The target is the epsilon chain of ATP synthase from Aliarcobacter butzleri, a small subunit of the enzyme that makes ATP.

Target sequence: MDTIKLSIVTPNGEIFNDDVKTVTLPGKEGEFGVLPGHSSLVSSLTVGVIVIEKVDSTEAVAINWGHVKVDEKSVDVLADGAIALTAGKDSEIAKNIEAAKELVNSVKDSNISVAAVEAKINSFA

The site is mostly strand surface, made up of target residues V9, T10, G13, L41 to S44, H67, K69, L78 and A79. Loops contribute P11, N12, K28, W65 and D80.

The starting design is a helical minibinder of 86 residues: QLSDKQKANLAYYIRQQLIVIQELEEAIEEAEEEDGDEDEEEEYEELLDRYEDKAVKYFKKYPDVLTKLLPPEEVEVLREIARERQ

The predicted pose of the binder on its target:
Amino acid sequence: MDTIKLSIVTPNGEIFNDDVKTVTLPGKEGEFGVLPGHSSLVSSLTVGVIVIEKVDSTEAVAINWGHVKVDEKSVDVLADGAIALTAGKDSEIAKNIEAAKELVNSVKDSNISVAAVEAKINSFA
Amino acid sequence: QLSDKQKANLAYYIRQQLIVIQELEEAIEEAEEEDGDEDEEEEYEELLDRYEDKAVKYFKKYPDVLTKLLPPEEVEVLREIARERQ
């Protein structure tokens, strides 16, 4: 089964490091997907939600901004801030949903709908 | 006050930033030498500026941690970036 290594790192620590089937990233021109074997690229990431498709689960990470480096076998995300929405116990998930909303609301970007990002965050509650 | 785990995480993050900075510098240089896409070059320059600014801010805030945990040659890169941006 084809997978790609996804790493999401912030100054406060590693948020995600695992093999995944696909990842959808919030690019400046919209969301884009990365599959194994994707050509090389470096791109900026906007406020939004990284959606992660693993073999038998879906995970999500909210970010405020960052960038991604993609090559054939890896996706490396460096984000200024990030909150995992689906990791951990149920009590931690609810807390993380609220923290993710705070992270997203702190971003002052007139081109990105904070309400849309919050709705996406809520879909993982 | 950073825990030992937080210090290691910060050092790892800064090391990855330095790799990205080097790759962006190379990409910008290649675009300048070739008749490349001006929008792509501008995006790389913006990312480079943001990442250098962040690296310097963390280095100024935790100079002892990063000096101890990073290889000396990477610390010197951070010092050079900090001098250029003052």
């Amino acid at each position: 089964m084809d997978t790609i290594k996804l790493s999401i790192v912030t100054p406060n620590g590693e948020i995600f490091n695992d093999d995944v089937k696909t990842v959808t990233l919030p690019g400046k021109e919209g969301e884009f997907g990365v599959l194994p074997g994707h050509s090389s690229l470096v791109s900026s990431l906007t406020v939004g939600v990284i959606v992660i498709e693993k073999v038998d689960s879906t995970e999500a990470v909210a970010i405020n901004w960052g960038h991604v480096k993609v090559d054939e076998k890896s996706v490396d995300v460096l984000a200024d801030g990030a909150i995992a929405l689906t990791a951990g116990k149920d009590s931690e998930i609810a807390k993380n949903i609220e923290a993710a909303k705070e992270l997203v609301n702190s971003v002052k970007d007139s081109n990105i709908s904070v309400a849309a990002v919050e709705a996406k965050i809520n879909s993982f509650a | 006050q950073l825990s030992d785990k937080q210090k290691a995480n910060l050092a790892y993050y800064i090391r990855q930033q330095l790799i990205v900075i080097q790759e962006l510098e190379e990409a910008i240089e290649e675009a300048e030498e070739e008749d490349g896409d001006e929008d792509e070059e501008e995006e790389y320059e913006e990312l480079l500026d943001r990442y250098e600014d962040k690296a310097v801010k963390y280095f100024k805030k935790y100079p002892d941690v990063l000096t101890k945990l990073l290889p000396p040659e990477e610390v010197e890169v951070l010092r050079e970036i900090a001098r250029e941006r003052q």

Each round changes the best binder so far, called the reference, and is compared with it. All structures and outcomes here are computed predictions about the interface, not measurements.

## Round 1: Neighbouring tyrosines

What happens with Y12W and Y13S, both in helix 1? The pair is predicted to diminish binding. In the reference, binder Y12 rests on target V9, while Y13 covers target V9, T10, P11 and L78. The variant has no reliable docked position, and either change could be responsible.

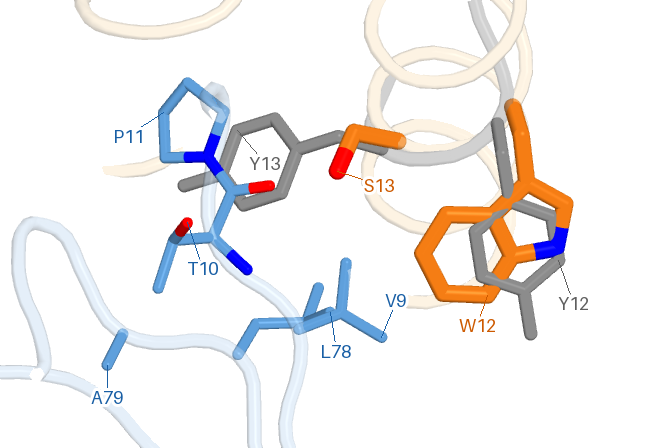
Y12W and Y13S overlaid on the earlier pose near target V9, P11 and L78, with old side chains gray, new ones orange and target residues blue. Each close-up shows one of several predicted models, with close polar atoms joined by dashes; some don't hold up in repeat predictions, and the text doesn't count them.

## Round 2: Serine at 13

How does Y13S fare alone? It too is predicted to diminish binding. Again the binder cannot be placed with confidence, so the serine is enough to unsettle it. A small polar side chain probably cannot replace a broad ring on this largely nonpolar patch.

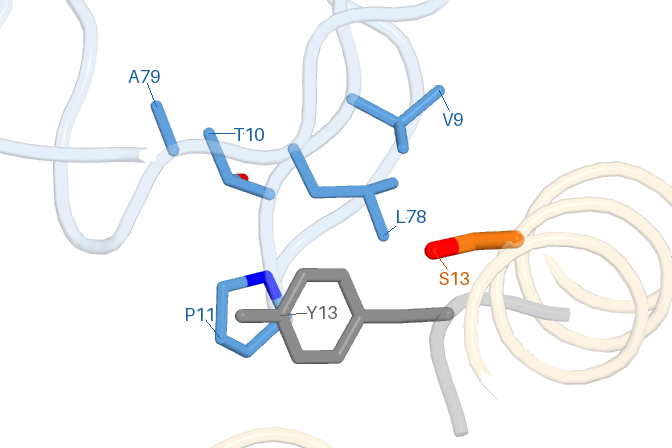
Y13S beside target V9, T10, P11, L78 and A79.

## Round 3: A charge reversal

What does E32R, in helix 1, do? The model predicts a boost in binding, and this variant becomes the reference. Neither side chain has a steady target contact, but elsewhere binder L10 gains a backbone hydrogen bond with target P11, and binder Y44 meets target V42. The salt bridge to target K28 passes from binder E43 to E46. The effect appears indirect, and the contacts do not reveal its cause.

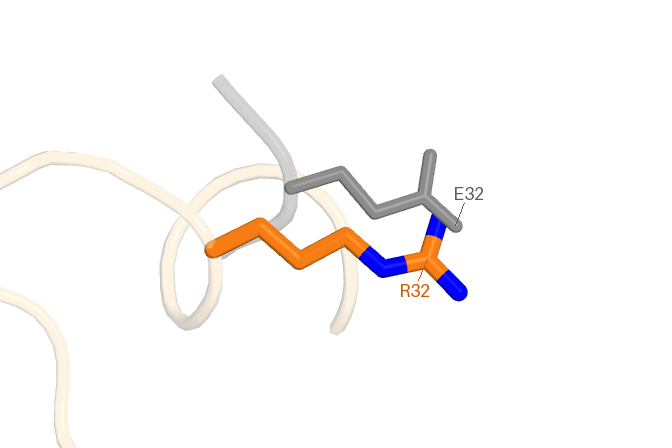
E32R, with no target residue near enough to draw.

## Round 4: Positions 10 and 13

What follows from L10F with Y13E? Predicted binding is greatly diminished. Binder L10 had bonded to target P11 through its backbone, and Y13 lay across target T10, P11 and L78; now no dependable pose emerges. Burying a charge there would be costly, although the bulkier F10 may share the blame.

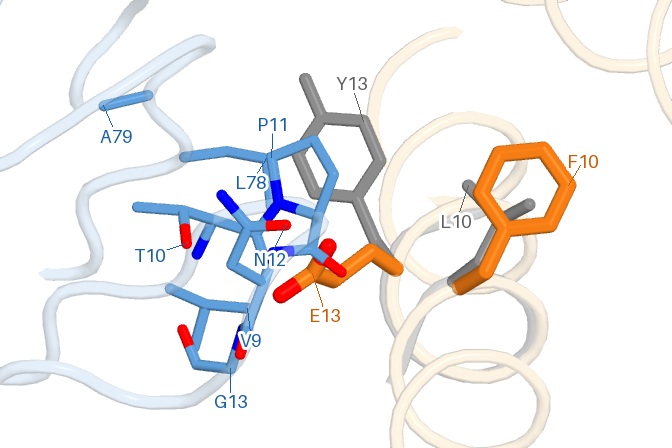
L10F and Y13E overlaid on the earlier pose, near target V9 to G13, L78 and A79.

## Round 5: Glutamate at 50

How does the binder take R50E, in helix 2? This change is expected to diminish binding. The arginine lay against target W65, whereas the glutamate hydrogen-bonds to target H67. Binder Y58 gains a bond to target D80, but binder E43 loses its bonds to target S43 and S44, and binder Y44 leaves target V42. The new bonds apparently do not repay those losses.

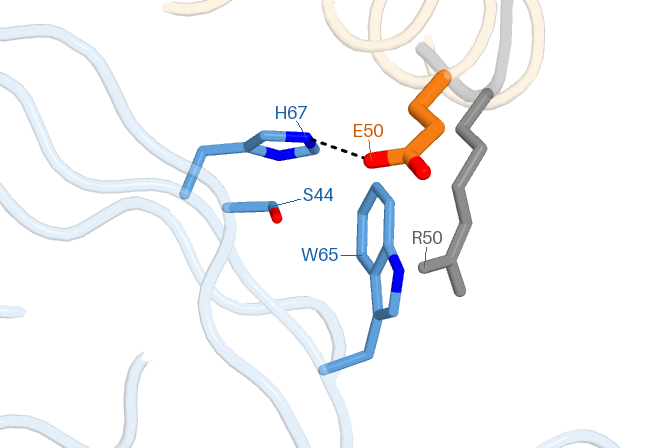
R50E with target S44, W65 and H67.

## Round 6: Near the N-terminus

Does L2M, in the binder's opening loop, matter? It is predicted to diminish binding sharply. L2 has no lasting contact with the target, yet the methionine variant cannot be docked with confidence. The contacts offer no explanation.

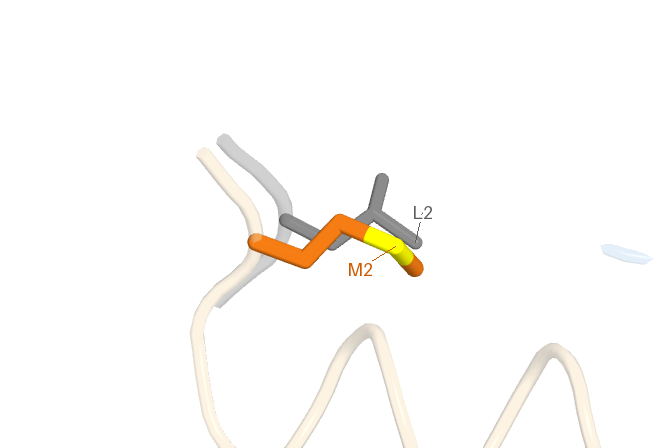
L2M overlaid on the earlier pose, with no target residue close enough to show.

## Round 7: Along helix 1

What comes of N9A, Y13F, Q16R and E23S together? Modelled binding diminishes steeply. In the reference, binder N9 hydrogen-bonds to the backbone of target N12, Y13 and Q16 lean on target L78, and E23 forms a salt bridge with target K69. The variant gives up the amide, hydroxyl and acid at 9, 13 and 23 and has no trustworthy pose, but no single change can be blamed.

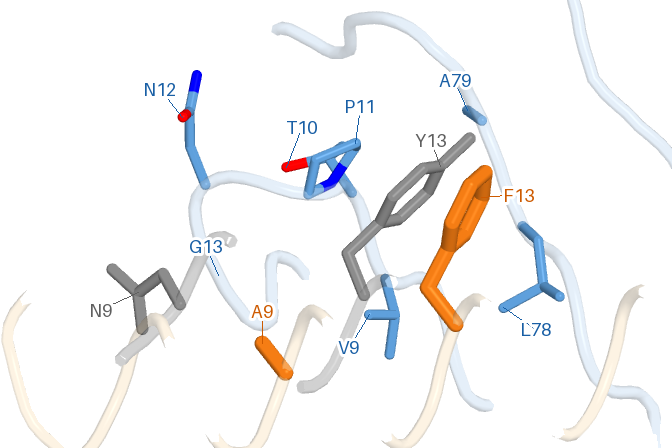
N9A and Y13F near target V9 to G13, L78 and A79.

## Round 8: Positions 33 and 50

What about E33R, in a loop, with R50Q? Together they are predicted to diminish binding. Position 33 makes no steady contact either way, while Q50 stays on target W65 and adds a hydrogen bond to target H67. Binder Q17 and L47 gain packing, but binder L10, V20 and E43 lose contacts with target P11, H67 and S43, respectively. As in round 5, a new bond to H67 comes with losses elsewhere.

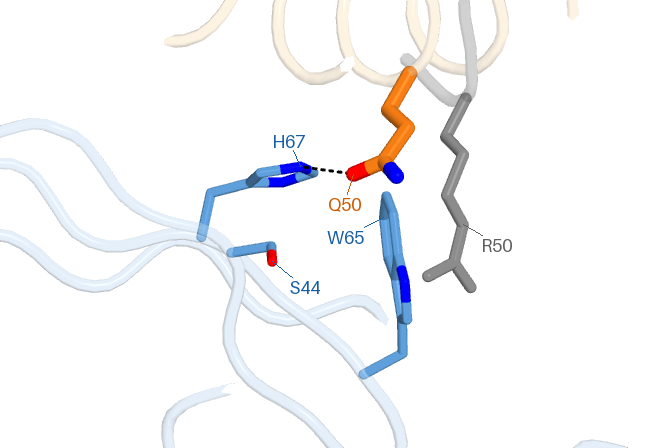
R50Q with target S44, W65 and H67.

## Round 9: Amide to acid

What is the effect of N9D? Binding is predicted to diminish. Binder D9 still touches target G13 but loses the asparagine's packing and backbone hydrogen bond at target N12. The backbone link from binder L10 to target P11 also goes, as do some helix 2 contacts. Aspartate lacks asparagine's side-chain hydrogen-bond donor, which this loop probably needs.

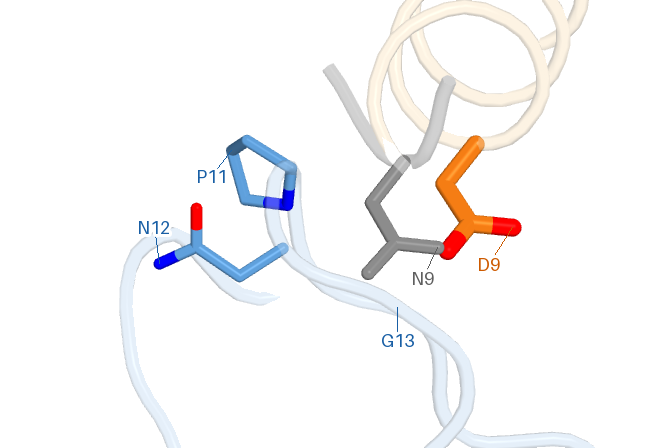
N9D beside target P11, N12 and G13.

## Round 10: Across two helices

How do Y13I, V20T, E23Q and L47Y fare? The set is predicted to diminish binding greatly. It replaces the ring over target P11 and L78, the charge paired with target K69, and binder V20 and L47, which both touch target H67. No convincing pose remains, and the individual effects cannot be separated.

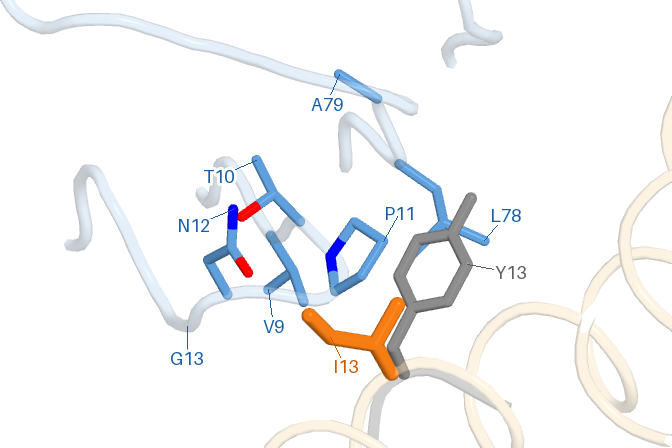
Y13I overlaid on the earlier pose, near target V9 to G13, L78 and A79.

## Round 11: Asparagine and histidine

What do Y13N and L47H bring? Expected binding is heavily diminished. Binder Y13 had covered target T10, P11 and L78, and L47 had pressed on target H67; the variant's placement is uncertain. Both replacements are more polar, so lost hydrophobic packing is a plausible cause.

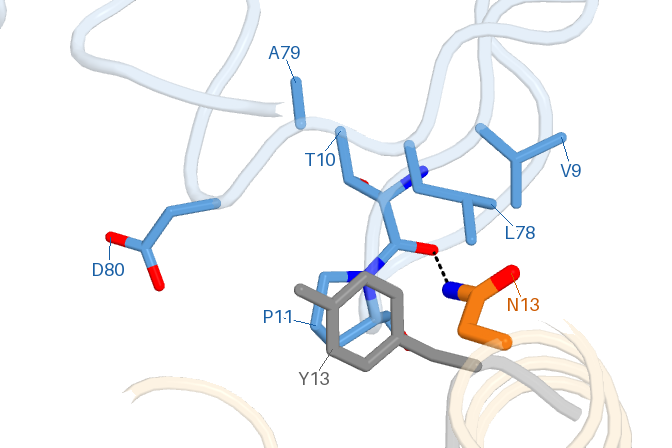
Y13N near target V9 to P11 and L78 to D80.

## Round 12: Glutamine and new charges

Where do Y13Q, L24K, E46R and L47E lead? Predicted binding is about unchanged, and the reference stays. The binder takes a different pose, with Q13 touching target L78 and hydrogen-bonding to the backbone of target D76. Binder positions 24, 46 and 47, formerly at target V42, K28 and H67, now have no steady partners. Tyrosine at 13 can thus be replaced, but here only with another docking arrangement.

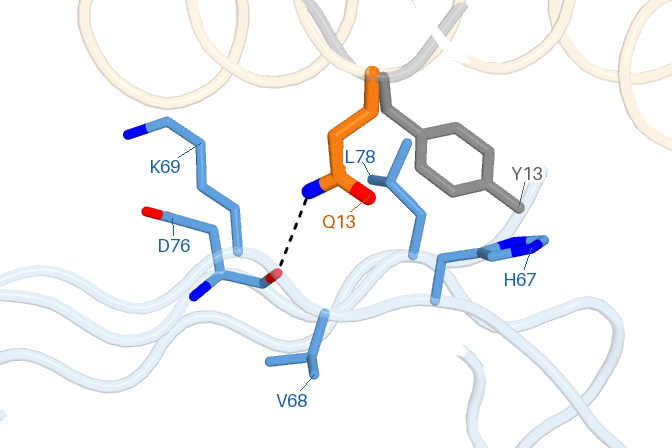
Y13Q with target H67 to K69, D76 and L78, the old binder overlaid on the new pose.

## Round 13: Histidine at 43

What does E43H, in helix 2, do alone? The prediction is greatly diminished binding. The binder's glutamate had hydrogen-bonded to target S43 and the backbone of target S44, and the histidine variant yields no reliable pose. With these neighbours, histidine seems unable to stand in for those bonds.

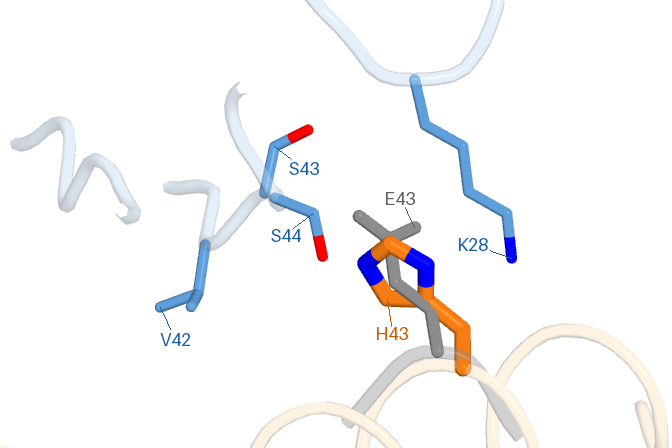
E43H overlaid on the earlier pose, near target K28 and V42 to S44.

## Round 14: Positions 17 and 54

How does Q17L combine with K54N? The pair is predicted to boost binding greatly and becomes the reference. Binder L17, like the glutamine, only grazes target L78. N54 stays on target W65 and trades lysine's salt bridge with target D80 for a hydrogen bond. Binder N9 shifts its bonding from target N12 to the backbone of T10 and P11, and binder L10 now packs against P11 in place of its backbone bond. A greasier 17 and shorter 54 may seat the helices better, though neither is tested alone.

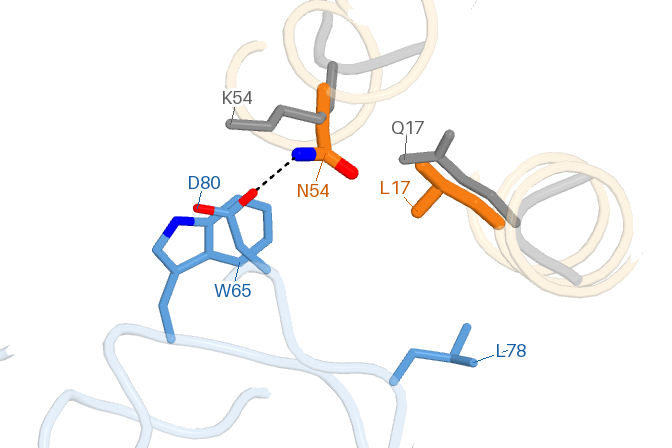
Q17L and K54N with target W65, L78 and D80.

## Round 15: Mostly helix 2

What results from L17H, E43K, R50I and N54Q? The combination is predicted to diminish binding. Binder H17 packs against target H67 and L78 and hydrogen-bonds to H67, while Q54 keeps the contacts with target W65 and D80. However, K43 forfeits the salt bridge that binder E43 makes with target K28 in this reference, and I50 only brushes target W65. These losses may outweigh the gains at 17.

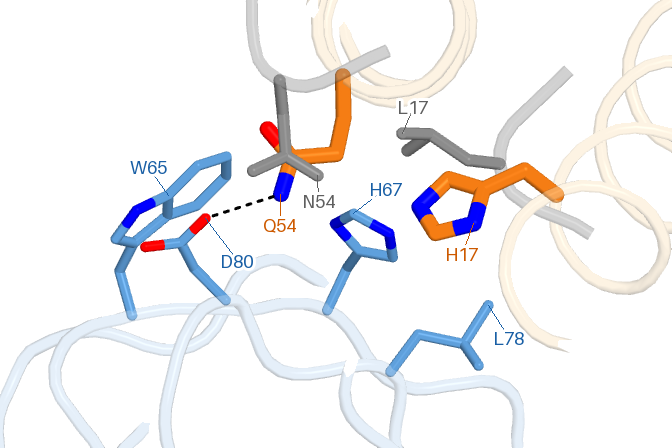
L17H and N54Q with target W65, H67, L78 and D80.

## Round 16: Aromatics in and out

What happens with L17Y, V20A, Y51R and Y58M? Computed binding diminishes sharply. In an altered pose, binder Y17 reaches target W65, L78 and D80, R51 forms a salt bridge with D80, and M58 stays on target P11. Binder positions 20 and 51 both lose target H67, with A20 moving to W65. Giving up H67 may contribute, but the shifted pose clouds any single explanation.

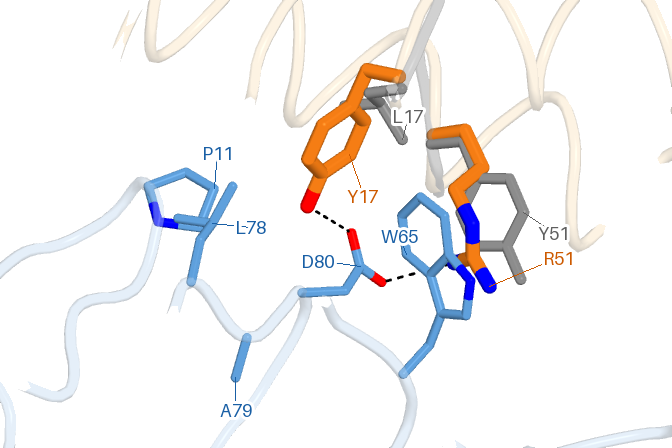
L17Y and Y51R near target P11, W65 and L78 to D80, the old binder overlaid on the new pose.

## Round 17: Helices 2 and 4

How do E43H, L47V, Y51M and E80R fare together? They are predicted to boost binding and are carried forward. Binder H43 gives up the salt bridge to target K28, instead hydrogen-bonding to the backbone of target V42 and touching target S43. V47 moves from target S44 onto V42 and S43. M51 packs against target H67, replacing the tyrosine's hydrogen bond there and its contact with target W65. Binder R80, in helix 4, has no steady contact, and binder N9 and L10 regain their bonds to target N12 and P11.

E43H alone was predicted to diminish binding in round 13, so its effect seems to depend on its surroundings. Smaller side chains at 47 and 51 may let the histidine settle.

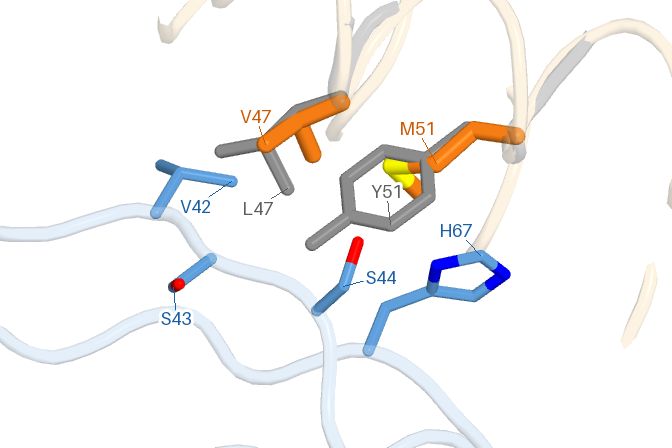
L47V and Y51M with target V42 to S44 and H67, the old binder overlaid on the new pose.

## What the predictions favor

The best design overall comes from round 17 and carries Q17L, E32R, E43H, L47V, Y51M, K54N and E80R. Its interface is modelled with confidence, and it is predicted to bind far better than the start.

Final sequence: QLSDKQKANLAYYIRQLLIVIQELEEAIEEAREEDGDEDEEEHYEEVLDRMEDNAVKYFKKYPDVLTKLLPPEEVEVLRRIARERQ

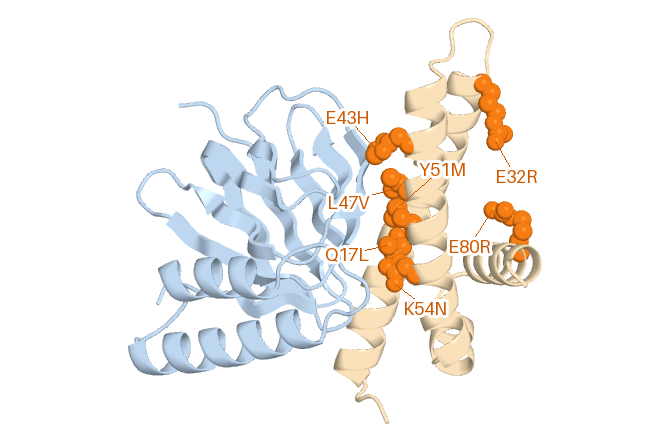
The final complex, with the target pale blue, the binder pale orange and side chains that differ from the start as orange spheres.

On helix 1, the predictions favor tyrosine at 13, spread over target V9 to P11, L78 and A79, and asparagine at 9, bonded to the backbone of target N12. Binder Y12, Q16, L17 and L24 add packing on target V9, L78 and V42, while the acidic E23 pairs with target K69.

On helix 2, they favor H43, V47 and M51 as a set, with histidine bonding to the backbone of target V42 and the nonpolar pair covering target V42, S43 and H67. The compact amide of binder N54 rests on target W65 and bonds to H67. Binder K57 and Y58 engage target D80, and Y58 also covers P11. Arginine remains the choice at 50, bonding to target S44 despite the like charge of target K28 nearby.

The predictions argue against serine at binder position 13, an acid at 9 or 50, methionine at 2, and histidine at 43 without accompanying changes. They also caution against chasing an extra hydrogen bond to target H67 at the cost of contacts elsewhere.